# Mutating a minibinder against an acetyltransferase

The target is an acetyltransferase from Planococcus.

Target sequence: MPFVQTERLSLVTFTVEMMQAAIINKSELSSVSSYQVADEYPSELYKEIIPYKLKRYSVYPDEVEWEGIIIHKLDQTIIGDMGFRKTSEEKSQLELGYSIVPSYQGFGYATEMAQAMVKWGLKQKGITSIVASCDSSNIASMRVLQKAGLIEIKEKHDKKYWSIEK

Starting binder sequence: MTEEEKELVVSGLAPVYLAKSPTGDEYEAREQARDHLKRVIKKGEKLLKSQDEFFTETDLKEAKEVLKVGEKEVKKAKKRKKKKS

A model of the two together, with the target as the first chain:
């Protein structure tokens, strides 16, 4: 995953070793990463997904470079994640996903990192666009995507779809 | 993902369950790997709504395709078990 910096945040690669540690416990993730870990990270839902992701990365080892953990610089804490997936419809297209843990929401962190990630992503070789989706009821995500420069292109089945072109 | 790549992901999950199995039964390990994929899909849908961690629509679509291969592998393992009896 790219090393991206903002005023208050760092994005660092969520390595296979960190993912393996994350499914054990927060102490192991903290030890392997050398960061503190926010109480809410990772969610119990994500612990079921990480083993699947690990097997995917054994097939596509280079794709781990698109996945990052968000570091809050002031307290050196993992507060969320952000990354890209190349879409199955268009390989020149990246799909953005992210989260910030509840206790760090409301400070503009998702927007700050999304803005930097979108700029970085559009500069990558062979990339022509970035897309994202959010639930139609998720006002906070709509604001993040809008402020990162994406434009709503359609709505279907309670989801809104967003795009920015190079 | 190609069909071969999907098979590699499924095959990677089954050994985890085989190692945990008290009997070492391949059919049961394949069932548990398939069921793990079902949980990934269900929990992934929840993550897409809540945005708790990085999991995209592309991830969800791909996991559903991998599940189809996992279902085929369960059927193949069931046939191998029957032929041994």
């Amino acid at each position: 995953m790219p090393f991206v910096q903002t005023e208050r945040l760092s994005l660092v690669t969520f390595t296979v070793e960190m993912m393996q540690a994350a499914i054990i416990n927060k102490s192991e993730l903290s030890s392997v990463s050398s960061y503190q870990v926010a109480d809410e990270y990772p969610s119990e839902l994500y612990k079921e997904i990480i083993p699947y992701k690990l097997k995917r990365y054994s097939v596509y080892p280079d794709e781990v470079e698109w996945e990052g953990i968000i570091i809050h610089k002031l307290d050196q804490t993992i507060i969320g994640d952000m990354g890209f997936r190349k879409t199955s419809e268009e390989k020149s297209q990246l799909e953005l996903g992210y989260s910030i843990v509840p206790s760090y929401q409301g400070f503009g962190y998702a927007t700050e990192m999304a803005q930097a990630m979108v700029k970085w992503g559009l500069k990558q070789k062979g990339i022509t666009s970035i897309v994202a989706s959010c639930d139609s009821s998720n006002i906070a995500s709509m604001r993040v995507l809008q402020k990162a420069g994406l434009i709503e292109i359609k709505e279907k089945h309670d989801k809104k779809y967003w795009s920015i072109e190079k | 993902m190609t069909e071969e790549e999907k098979e590699l992901v499924v095959s990677g999950l089954a050994p985890v369950y085989l190692a945990k199995s008290p009997t070492g039964d391949e059919y049961e390990a394949r069932e548990q790997a398939r069921d793990h994929l079902k949980r990934v899909i269900k929990k992934g849908e929840k993550l897409l709504k809540s945005q708790d961690e990085f999991f995209t629509e592309t991830d969800l679509k791909e996991a559903k395709e991998v599940l189809k291969v996992g279902e085929k592998e369960v059927k193949k393992a069931k046939k191998r078990k029957k032929k041994k009896s």

All structures and outcomes here come from computation, not from experiment.

## 1. F54E

Binder F54, in the loop between helices 3 and 4, rests against target E67, D81, G83, F84 and G97. Predicted affinity following F54E turns out far lower.

The variant has no reliable bound arrangement, and the starting binder remains the parent sequence. Glutamate probably fails by trading the ring's packing for a negative charge beside two target acids.

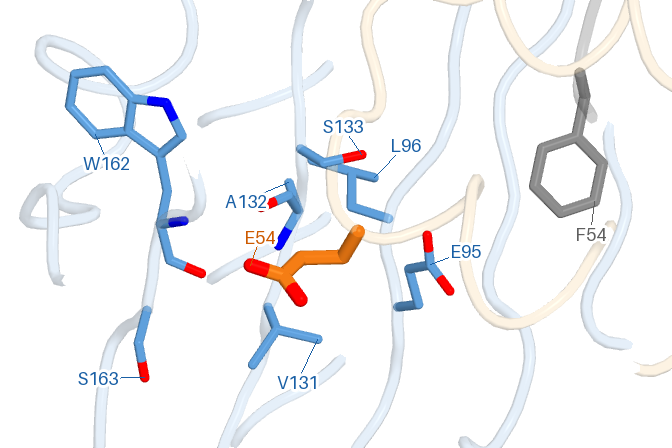
F54E laid onto the parent pose, with the old side chain gray, the new one orange, and target residues including E95, L96 and W162 blue. Here and below, any dashes link polar atoms that lie close in one sampled model; a bond that most other predictions lack is treated as absent in the text.

## 2. L37F

Binder L37, in helix 3, leans on target Y52. For L37F, the computed verdict on binding is strongly unfavorable.

No dependable pose emerges. Both side chains are hydrophobic, so the likely problem is fitting a larger, rigid ring against the tyrosine.

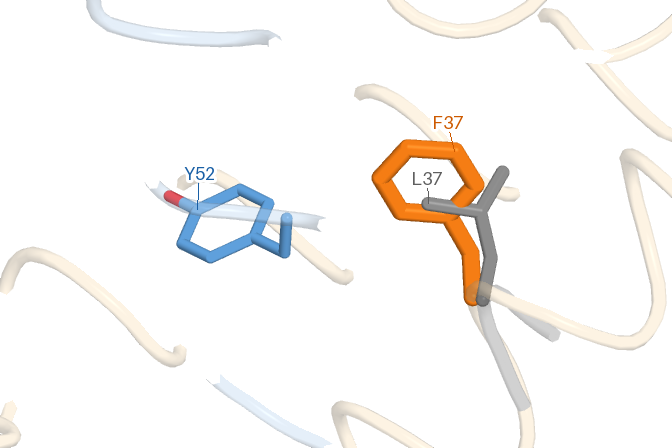
L37F beside target Y52.

## 3. Q51I

Binder loop residue Q51 hydrogen-bonds to target S141. The predicted change in binding for Q51I is a large decrease.

The variant cannot be placed with confidence. Isoleucine's side chain makes no hydrogen bonds, and its branched shape may suit this polar spot poorly.

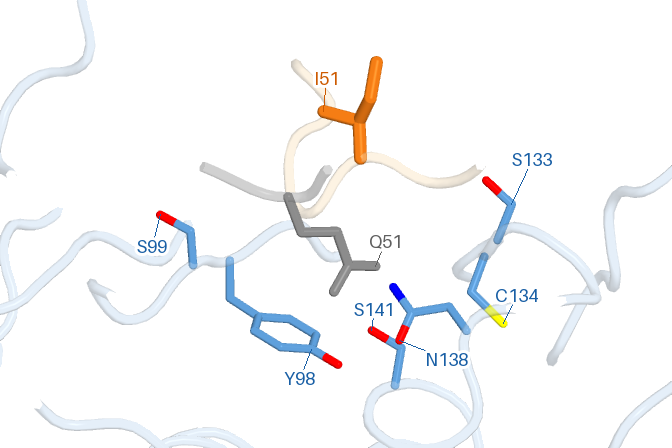
Q51I laid onto the parent pose, near target S99, N138 and S141.

## 4. Q32E

Binder Q32, in helix 3, has no lasting contact with the target. In the Q32E variant, the modelled interaction is strengthened, and this becomes the parent sequence.

E32 makes no steady contact either. In the binder loop, Q51 gains contact with target N138 and D52 hydrogen-bonds to target Y46, while F54 stops packing against target D81. The benefit appears indirect, and the contacts do not establish its cause.

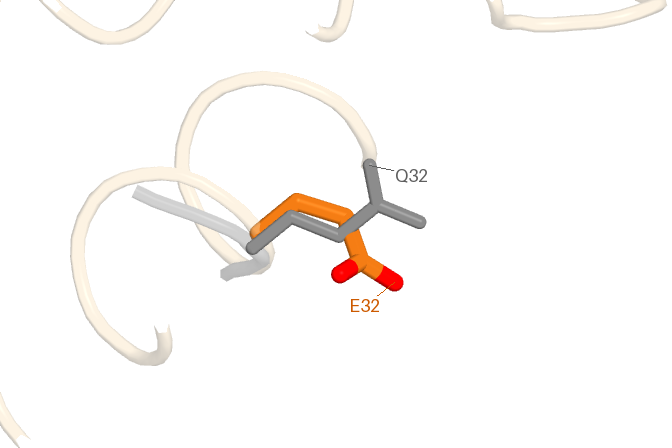
Q32E, with no target residue near enough to draw.

## 5. R39K

Binder R39, in helix 3, lies against target E48 and forms a salt bridge with it. Relative to the parent sequence, R39K is predicted to reduce binding sharply.

K39 only grazes E48, and binder D52 loses target Y46. The charge is unchanged, so arginine's reach and forked tip probably matter.

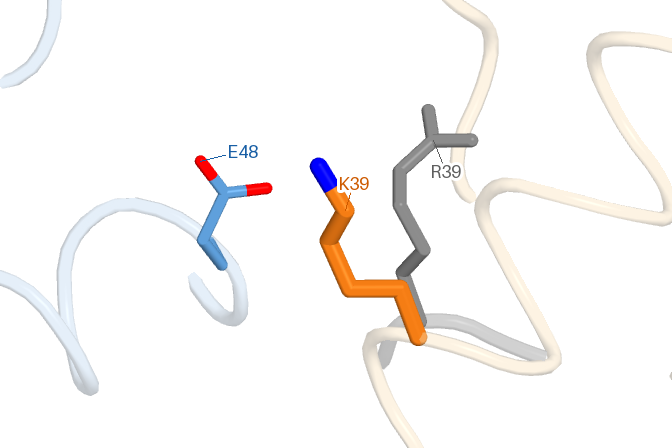
R39K beside target E48.

## 6. T56V

Binder loop residue T56 touches target E95. Once T56V is in the sequence, affinity is expected to be much lower.

The binding mode becomes uncertain. Valine replaces threonine's hydroxyl with a methyl at similar size, which suggests that polarity is useful here.

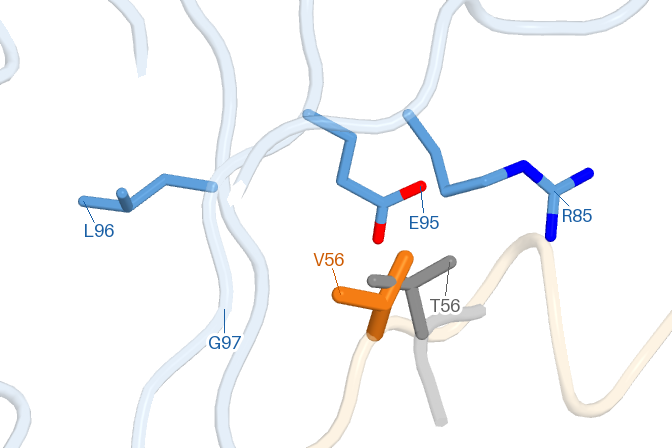
T56V with target R85, E95, L96 and G97.

## 7. D52N

Binder loop residue D52 hydrogen-bonds to target Y46 and S99, close to the like charge of target D81. Computed affinity following D52N is about unchanged, and the mutation is not kept.

N52 just brushes S99, while binder E53 gains hydrogen bonds to target S43. These bonds and the relief of repulsion may offset what is lost.

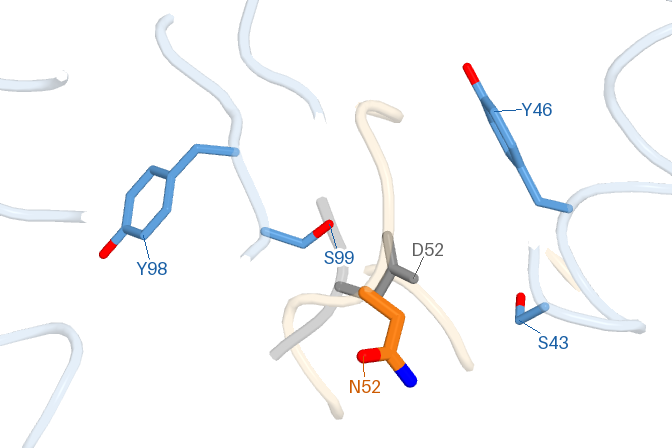
D52N with target S43, Y46, Y98 and S99.

## 8. L47E

Binder L47, in helix 3, covers target L45, Y46 and I49. Looking at L47E, the prediction for binding is highly unfavorable.

E47 retains only L45, and new contacts elsewhere do not compensate. A carboxylate is probably too costly to bury against this hydrophobic patch.

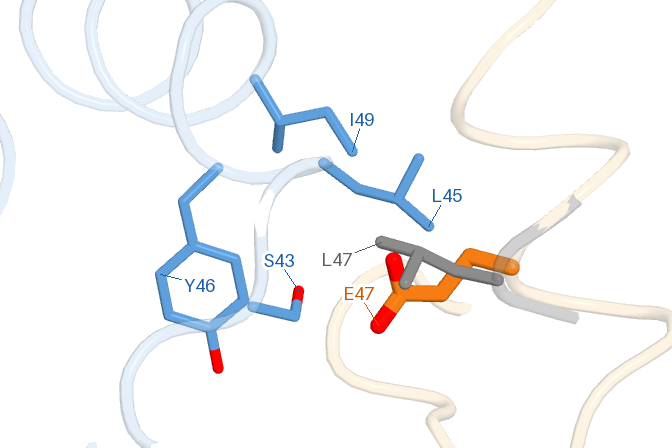
L47E with target S43, L45, Y46 and I49.

## 9. A63L

Binder A63, in helix 4, sits against target Y52. The computed effect of A63L is a steep drop in binding.

No convincing complex is found. A space that suits a methyl group may be too tight for leucine.

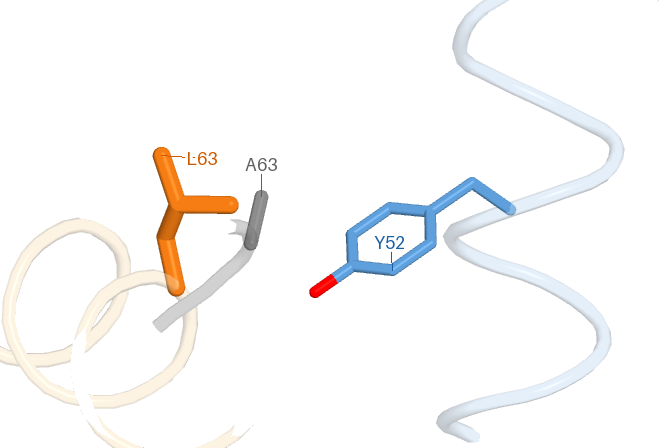
A63L laid onto the parent pose, beside target Y52.

## 10. M1F

M1, at the binder's N-terminus, contacts target R56 and Y60. In the M1F variant, the predicted interaction is greatly weakened.

There is no trustworthy pose to explain why. Flexible methionine may settle against these side chains in a way that a rigid ring cannot.

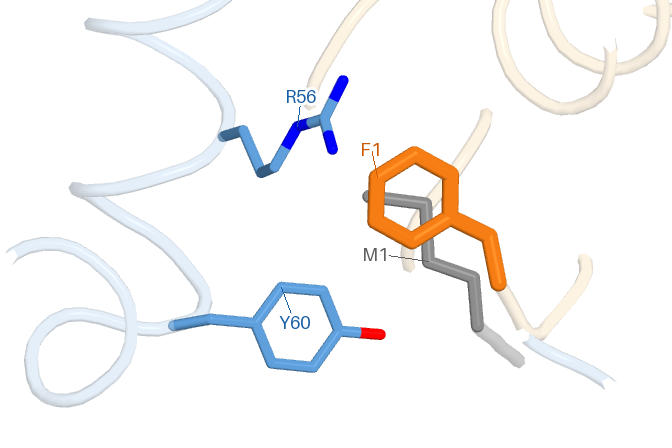
M1F with target R56 and Y60.

## 11. D59Y

Binder D59, in helix 4, forms a salt bridge with target R85. Compared with the parent sequence, D59Y severely reduces modelled binding.

The binder's placement becomes unreliable. Tyrosine removes the charge pairing and adds bulk, and either could be responsible.

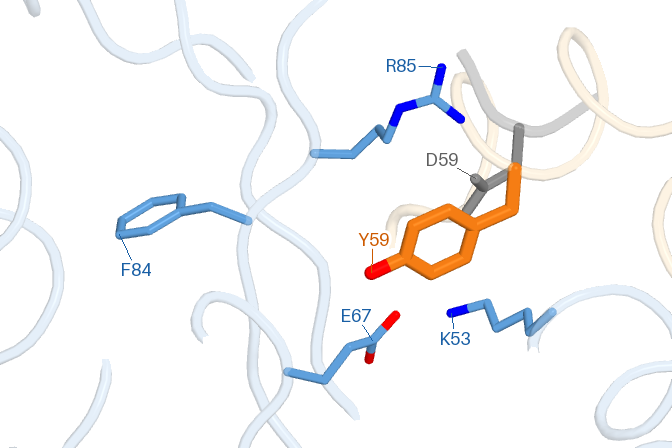
D59Y laid onto the parent pose, near target K53, E67, F84 and R85.

## 12. F54D

In the model of the current parent sequence, binder F54 nestles among target F14, Y46, I49, I50 and K53, a different seat from its starting one. With F54D in place, expected affinity is far lower.

D54 forms a salt bridge with target K53 and hydrogen-bonds to the backbone of target G83, but lies near the acids E67 and D81. As with F54E, lost aromatic packing and charge repulsion probably outweigh any polar gain.

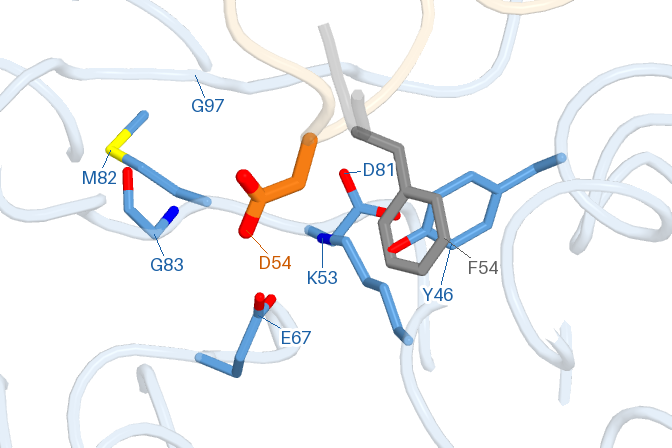
F54D with target residues including K53, E67, D81 and G83.

## 13. V40R

Binder V40, in helix 3, fits against target I49 and Y52. Predicted affinity following V40R turns out much lower.

No well-defined docking remains. A long, charged side chain probably cannot be accommodated in this compact hydrophobic contact.

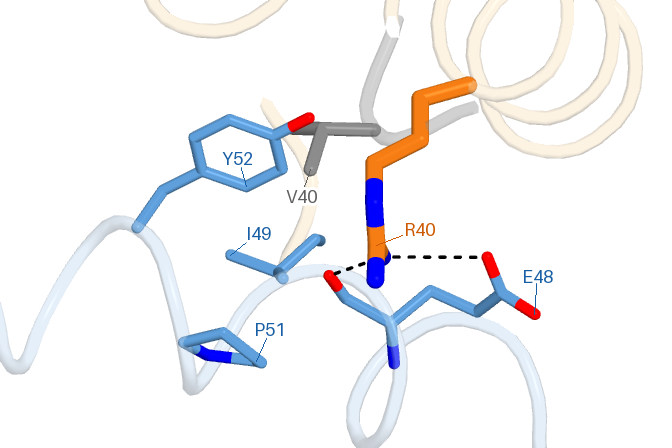
V40R with target E48, I49, P51 and Y52.

## 14. L13M

Binder L13, in helix 1, touches target P51 and K55. For L13M, the computed binding verdict is unfavorable.

M13 contacts target Y52 instead, and binder M1 loses target R56. Branched leucine may fill the original site better, while the retained hydrophobicity may limit the damage.

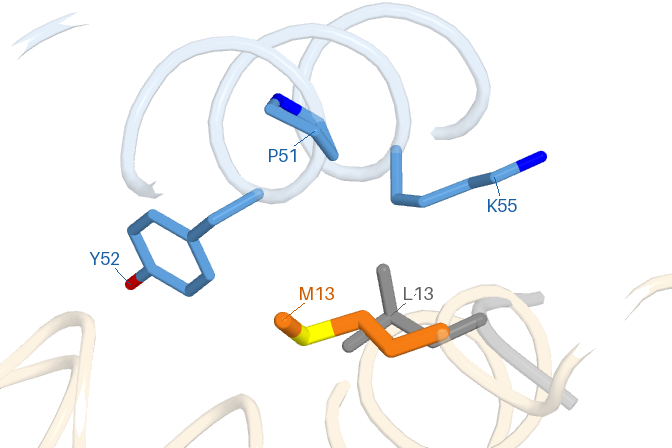
L13M with target P51, Y52 and K55.

## 15. A63F

This mutation adds a ring to binder A63, the helix 4 neighbor of target Y52. The predicted change in binding for A63F is a large decrease.

F63 reaches target I49 as well as Y52. However, binder V9 loses Y52, and binder H36 exchanges target E48 and P51 for Y52. Together with A63L, this suggests that bulk here disturbs the surrounding fit.

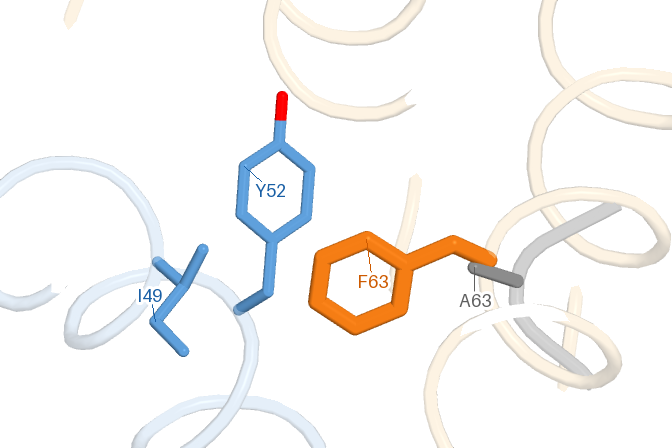
A63F with target I49 and Y52.

## 16. K43A

Binder K43, in helix 3, lies along target L45 and E48 without forming a salt bridge. In the K43A variant, the modelled interaction is strengthened, and the mutation joins Q32E in the parent sequence.

A43 meets target L45 and I49. Binder E53 gains contact with target Y41 and hydrogen bonds to S43, while binder Q51 and D52 lose target N138 and Y46, respectively. Small, helix-favoring alanine probably suits the hydrophobic patch better than lysine does.

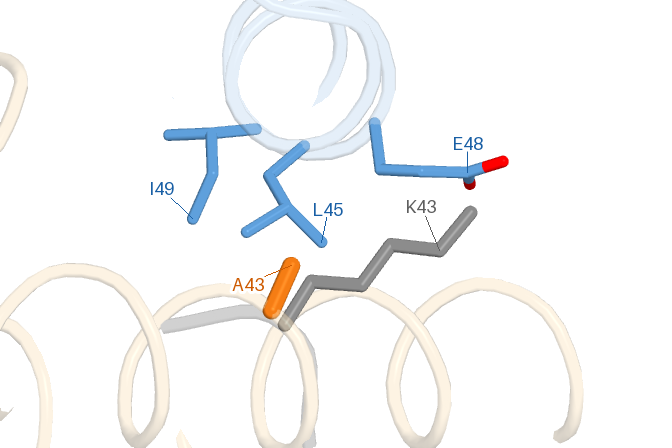
K43A with target L45, E48 and I49.

## 17. T56V in the K43A background

Binder T56 now touches target R85 as well as E95. Relative to this parent sequence, T56V is predicted to reduce binding greatly, and it is not kept.

V56 retains both neighbors, but distant contacts shift. Binder M1 loses target R56 and Y60, while binder L13, V16 and Y17 gain target R56, V59 and Y52, respectively. Both T56V results suggest that a hydroxyl suits these charged surroundings, although the local contacts do not explain the loss.

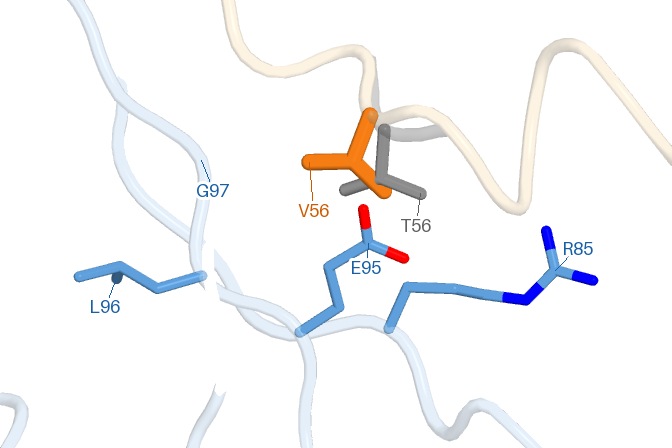
T56V with target R85, E95, L96 and G97.

## The best design

The best design carries Q32E and K43A. It is predicted to bind far better than the starting binder, and its interface is modelled with confidence.

Final binder sequence: MTEEEKELVVSGLAPVYLAKSPTGDEYEAREEARDHLKRVIKAGEKLLKSQDEFFTETDLKEAKEVLKVGEKEVKKAKKRKKKKS

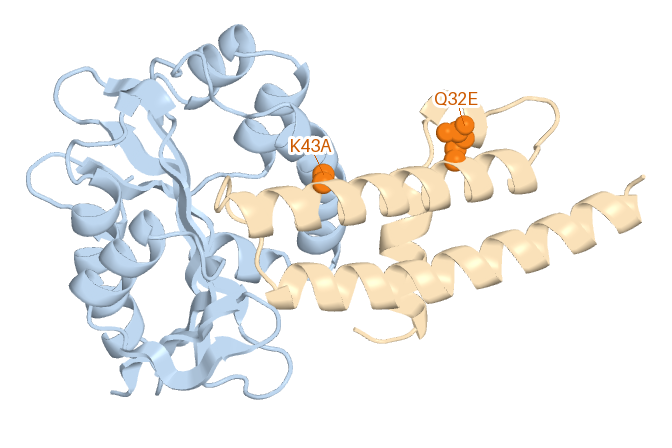
The final complex, with the target pale blue, the binder pale orange, and the side chains changed by Q32E and K43A as orange spheres.

## What this target wants from a binder

Along the target helix bearing L45, Y46, I49 and Y52, the predictions favor closely sized nonpolar side chains: binder L37, V40 and L47, with alanine at 43 and 63. Nearby, binder M1 and L13 fare better than the replacements tried.

In the binder loop, they favor an aromatic residue at 54 and polar ones at 51 and 56, while 52 tolerates asparagine. The preferred charges pair binder R39 with target E48 and binder D59 with target R85. Glutamate is also favored at 32, away from direct contact. Binder E53, E57, T58 and E62 make further polar contacts, but no variant tests them.

The predictions argue against charge at binder 40 or 47, acids at 54, extra bulk at 37 or 63, and the loss of polar or charged groups at 51, 56 or 59. Even conservative mutations such as R39K and T56V carry a large predicted cost.